# A helical minibinder against the DNA ligase D 3'-phosphoesterase domain

A phenylalanine on one of the target's strands marked this site, with side chains from two binder helices gathered around its ring. The target was a DNA ligase D 3'-phosphoesterase domain-containing protein, and the binder was an 80-residue minibinder. All structures and binding effects described here were predicted by computation, and none was measured in an experiment.

Target sequence: MTLKEYKKKRKFKKTPEPPPSVAKKARTAMAKKIFVVQKHFARNLHYDFRLEMYGVLKSWAVPKGVPEKPGIKHLAVMVEDHPLEYANFSGVIPQGEYGAGLVEIWDKGTYEMVEATEKAYKIMMHGKILKGEYVLFNFKNDKNWLLFKTKI

Starting binder: SMTPQEFYEMIFYALIDLAGDMIEAQQEIFDRGEETPQGDADFKDRVEGLAEVLDEAVKGPNLRPRAEAMRQKIKDALAQ

That phenylalanine was Phe139, which formed a nonpolar surface with the target's Phe137, Leu146 and Phe148. Each mutant carried one substitution and was compared with the current lead, initially the starting binder.

## Helix 2 and the surface around Phe139

E52D shortened the binder's Glu52, which formed a salt bridge with target Lys140. The mutant ranked about level with the current lead and was not kept. Asp52 only grazed the lysine, suggesting that this bridge contributed little.

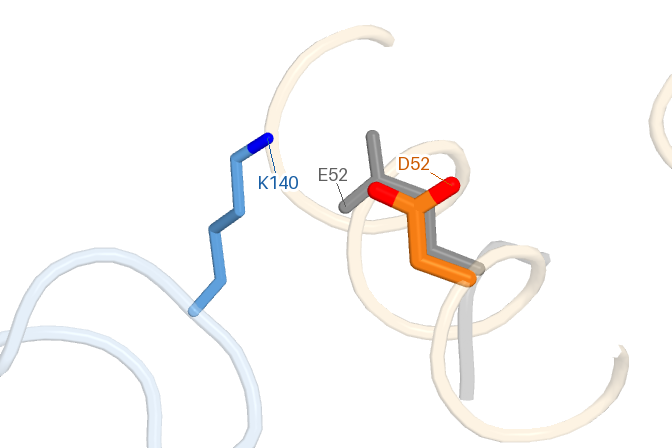
E52D beside target Lys140, with the old side chain in gray, the new one in orange and the target in blue. Dashes in these pictures mark polar contacts in a single prediction; the discussion ignores those that don't recur across predictions.

The binder's Leu50 rested on target Phe139, and L50Y replaced it with an aromatic residue. This mutant ranked far lower. It could not be placed reliably on the target, possibly because a rigid phenol ring was too bulky for the space beside Phe139.

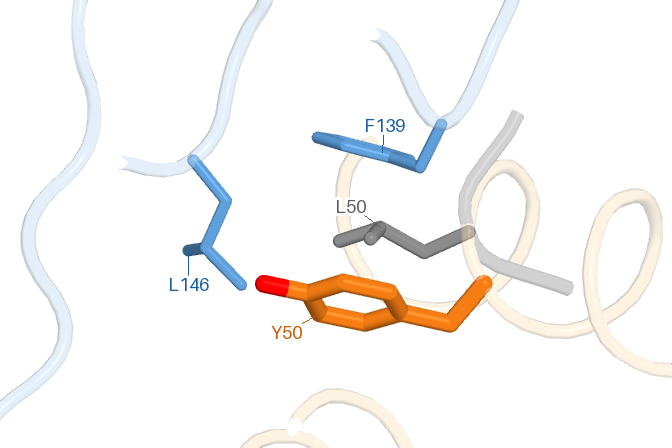
L50Y with target Phe139 and Leu146.

R46M removed the charge of binder Arg46, which lay against target Leu75 and Asn144 and hydrogen-bonded to the latter. The ranking fell steeply, and no dependable binding arrangement emerged. Methionine probably could not reproduce arginine's combination of long reach and a polar tip.

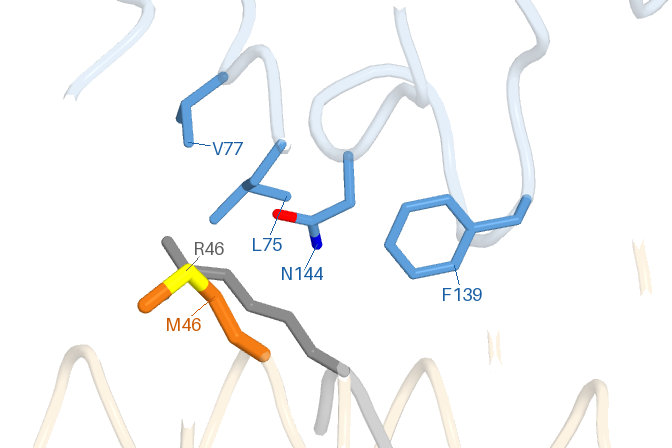
R46M with target Leu75, Val77, Phe139 and Asn144.

## Along helix 1

Ile11 of the binder contacted target Phe137, and I11M exchanged it for an unbranched side chain. The result ranked far below the current lead. Its position on the target was uncertain, but the loss suggested that isoleucine's compact shape mattered as well as its hydrophobicity.

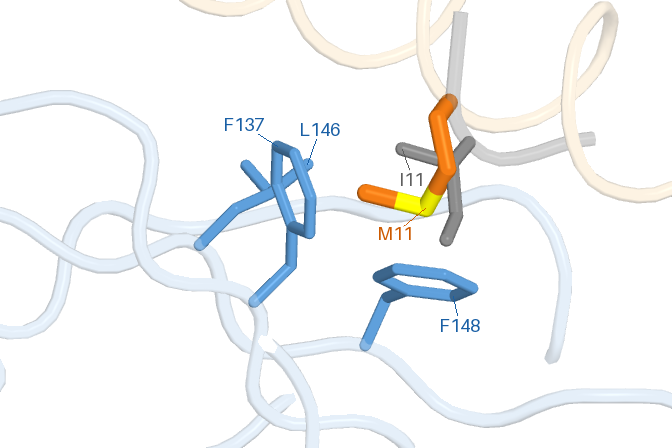
I11M near target Phe137, Leu146 and Phe148.

L18Q put an amide in place of binder Leu18, which sat among target His74, Leu75, Phe139 and Leu146. It ranked much lower and gave no trustworthy complex. A polar group here would likely have to shed water without finding hydrogen bonds to compensate.

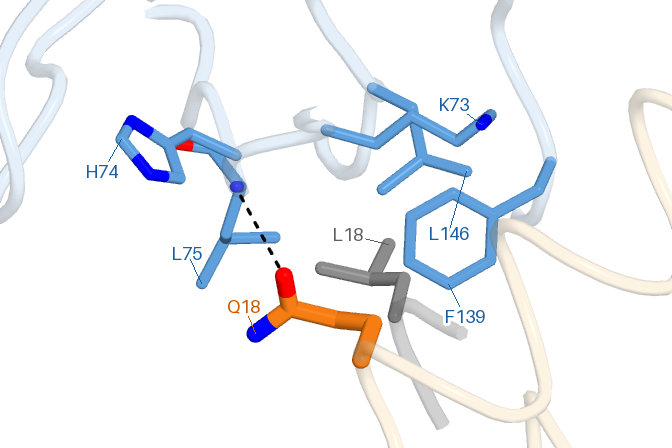
L18Q among target Lys73, His74, Leu75, Phe139 and Leu146.

The methyl group of binder Ala14 met target Lys73, Leu146 and Phe148, and A14E replaced it with a longer, acidic side chain. The mutant ranked lower, with its binding geometry unresolved. Any attraction to Lys73 was presumably outweighed by pressing a carboxylate against the nonpolar residues.

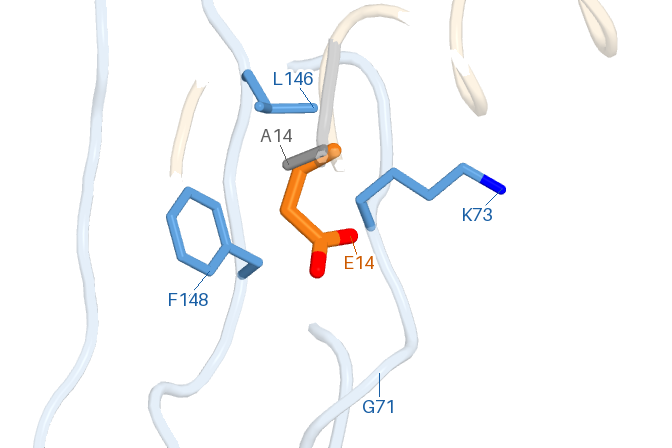
A14E with target Gly71, Lys73, Leu146 and Phe148.

M10R introduced a positive charge at binder Met10, which lay on target Phe148 and Thr150. A much lower ranking followed. No contacts could be assigned with confidence, though arginine plausibly covered Phe148 less well than the nonpolar methionine had.

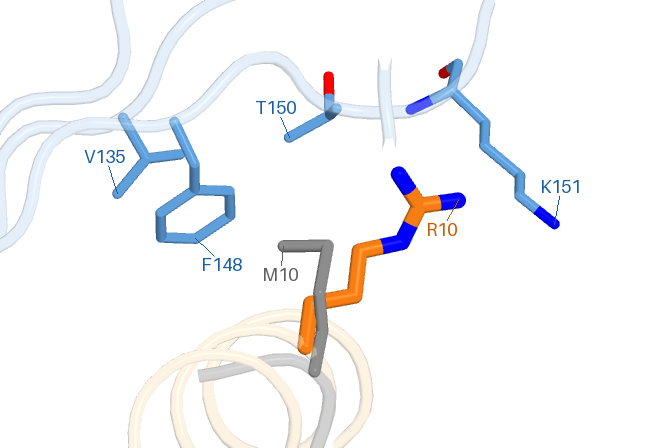
M10R near target Val135, Phe148, Thr150 and Lys151.

Binder Phe12 had no consistent contact with the target, and F12M swapped its ring for a flexible chain. This mutant ranked higher and became the current lead. Met12 made no lasting contact in this mutant either, so the contacts did not explain the gain.

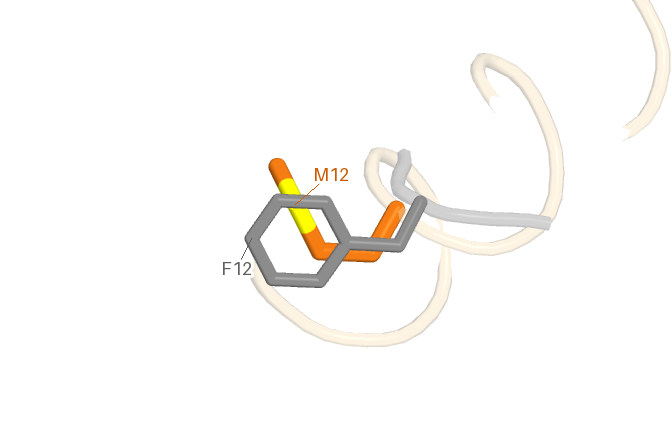
F12M, with no target residue near enough to be drawn.

## The binder leucines beside Phe139

L50Y was tried again with Met12 in place, where binder Leu50 still leaned on target Phe139. It ranked far lower here too and lacked a well-defined bound position. The repeat pointed to a local problem with tyrosine, most likely its shape.

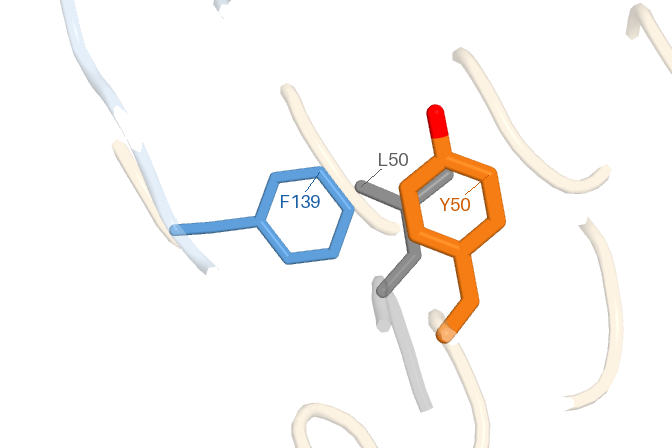
L50Y next to target Phe139.

In the current lead, Leu18 touched target His74, Phe139 and Leu146, and L18K made it a lysine. The ranking dropped sharply, and the prediction did not settle on a complex. Together with the glutamine mutant, this suggested that position 18 needed a nonpolar side chain.

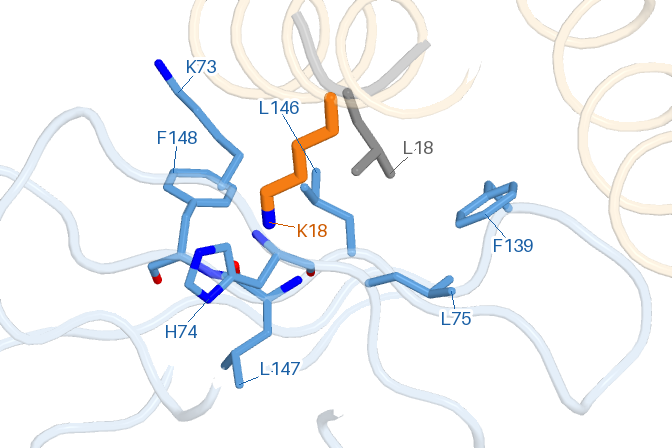
L18K overlaid on the earlier design's pose, with target residues including Lys73, His74, Leu75, Phe139 and Leu146.

## The later turns of helix 1 and the early turns of helix 2

A25E placed an acid at binder Ala25, which had no regular partner on the target. The mutant ranked higher and was carried forward, so the current lead now held Met12 and Glu25. The glutamate formed a salt bridge with Lys64 in a target loop. It probably helped by reaching a charge that alanine could not engage.

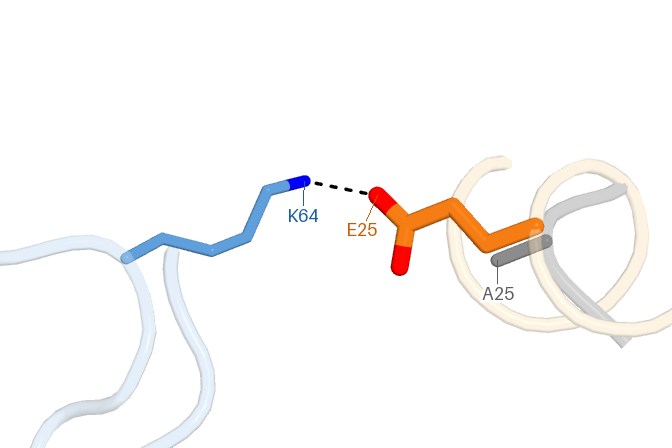
A25E with target Lys64.

Binder Arg46 now lay against target Leu75, Phe139 and Asn144, still hydrogen-bonded to the asparagine, and R46S cut it back to serine. This ranked far lower. Ser46 kept a hydrogen bond to Asn144 but lost the packing. Elsewhere, binder Ile11 traded target Val135 for Phe148, while target Lys140 switched its salt bridge from binder Glu52 to Glu48 and gained a backbone hydrogen bond with binder Asp45. Since neither methionine nor serine could stand in for it, arginine seemed to supply packing and polar contact together.

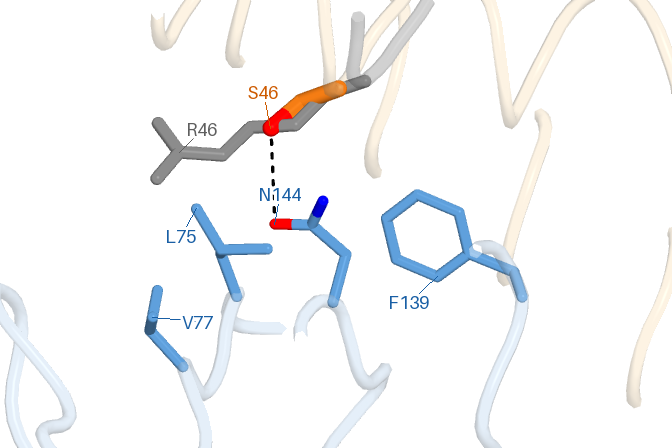
R46S with target Leu75, Val77, Phe139 and Asn144.

E25Y replaced binder Glu25, the salt-bridge partner of target Lys64, with tyrosine. The mutant came out far lower in the ranking, with no reliable placement. Losing the charge pair was a likely cause, and the bulky ring may have added to the cost.

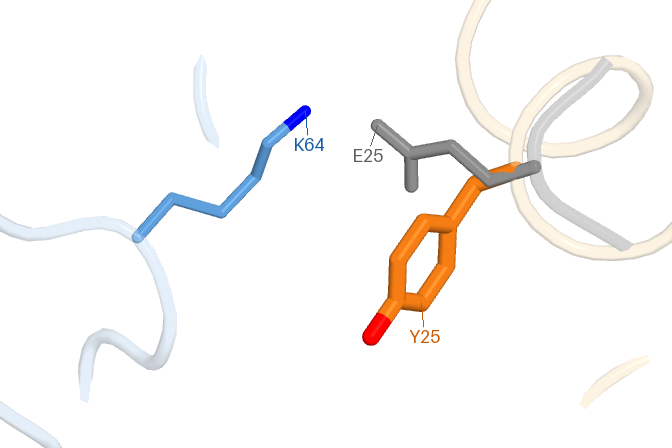
E25Y overlaid on the earlier design's pose, beside target Lys64.

## Over the target's aromatic residues

Binder Leu15 nestled against target Phe137, Phe139 and Leu146, and L15F enlarged it to a ring. It ranked much lower than the current lead. How it would sit on the target remained unclear, but the space that held leucine may have been too tight for phenylalanine.

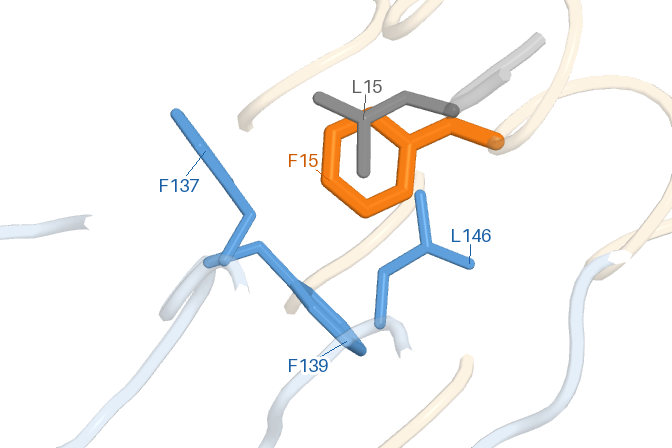
L15F among target Phe137, Phe139 and Leu146.

L50M gave binder Leu50, still in contact with target Phe139, a longer and unbranched side chain. Ranking higher, it became the current lead, with Met12 and Glu25 retained. Met50 stayed on Phe139 while the contacts of helix 1 shifted: binder Phe7 reached target Glu115, binder Leu18 reached target Lys73, and binder Met12 took over from Leu15 on target Phe137. Methionine may have adapted to the ring in a way tyrosine could not, letting the helices settle more favorably.

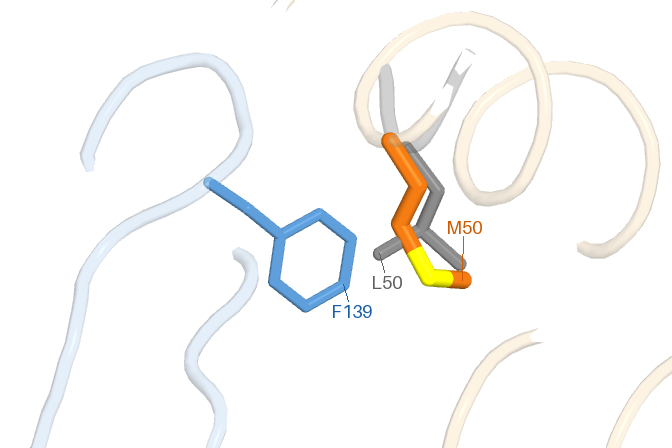
L50M next to target Phe139.

I11W put the largest aromatic side chain at binder Ile11, which by then touched target Val135 and Phe137. The mutant ranked far lower and yielded no convincing bound structure. As with methionine, the likely explanation was a site suited to a short, branched residue.

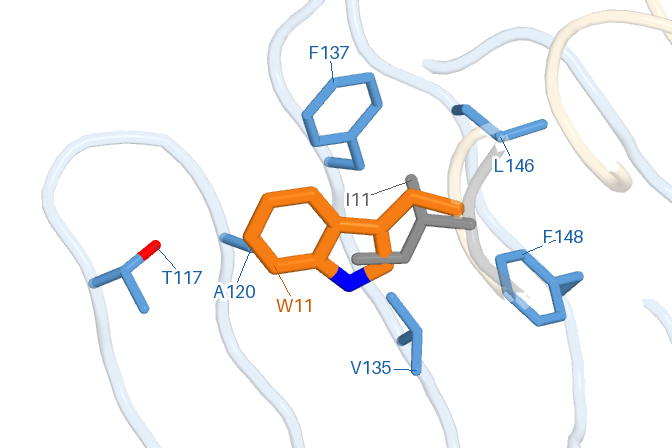
I11W with target Thr117, Ala120, Val135, Phe137, Leu146 and Phe148.

## The binder loop and the edge near Lys140

Thr36 lay in a binder loop without a persistent target contact, and T36D made it acidic. The ranking was essentially unchanged, so the current lead stayed. Asp36 found no steady partner either, consistent with a position outside the interface.

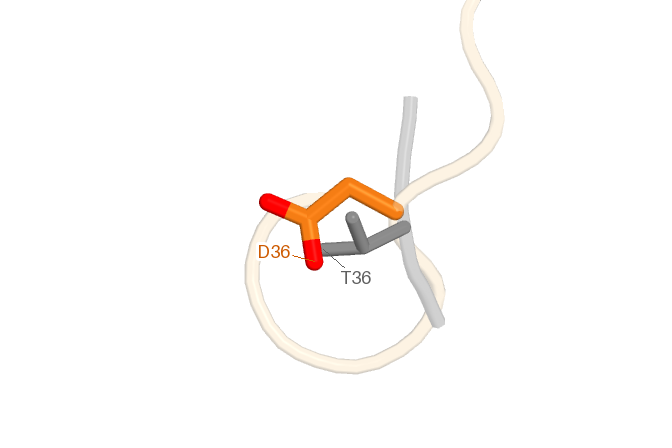
T36D, with no target residue close enough to be shown.

E52R reversed the charge of binder Glu52, which now only brushed target Lys140. It ranked about the same and was not carried forward. Arg52 held no stable contact, while binder Asp45 gained a backbone hydrogen bond to Lys140. Like the aspartate mutant, this implied that little depended on position 52.

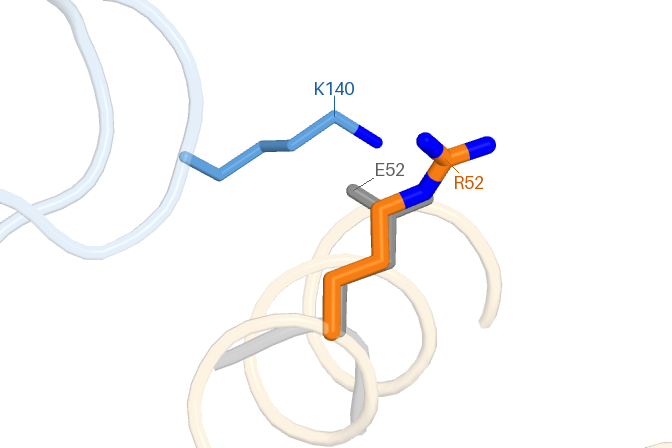
E52R beside target Lys140.

## The interface as a whole

The best design combined F12M, A25E and L50M. It ranked far higher than the starting binder, and its interface was predicted with confidence.

Final binder: SMTPQEFYEMIMYALIDLAGDMIEEQQEIFDRGEETPQGDADFKDRVEGMAEVLDEAVKGPNLRPRAEAMRQKIKDALAQ

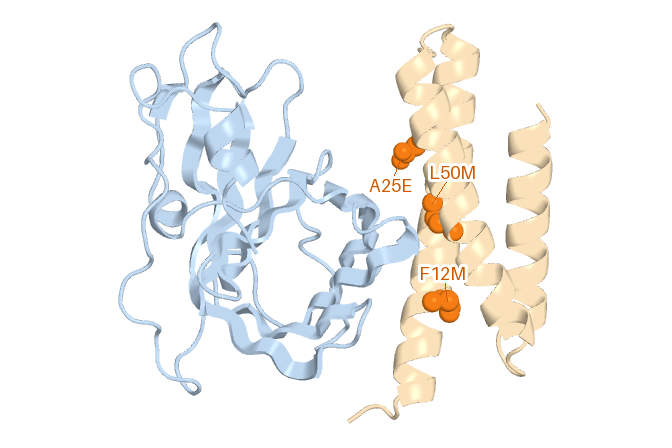
The final complex, with the target in pale blue, the binder in pale orange and the side chains that differ from the start as orange spheres.

The predictions favored a closely fitted nonpolar face on helix 1, with Met10, a branched Ile11, a small Ala14, Leu15 and Leu18 covering the target's Phe137, Phe139, Leu146 and Phe148. Methionine was preferred at binder position 50, against target Phe139, and for less clear reasons at position 12. Around this core, the predictions favored an acid at binder position 25 for target Lys64, and arginine at position 46 for both packing and a hydrogen bond to target Asn144. Binder Asp17 and Asp45 paired with target Lys73 and Lys140 respectively, and binder Phe7, Met22 and Val53 added packing, though none of these was varied.

Binder positions 36 and 52 tolerated the substitutions tried. The changes to avoid, by these predictions, were charged or polar side chains at 10, 14 and 18, aromatic rings at 11, 15, 25 and 50, methionine at 11, and shorter, uncharged replacements for Arg46.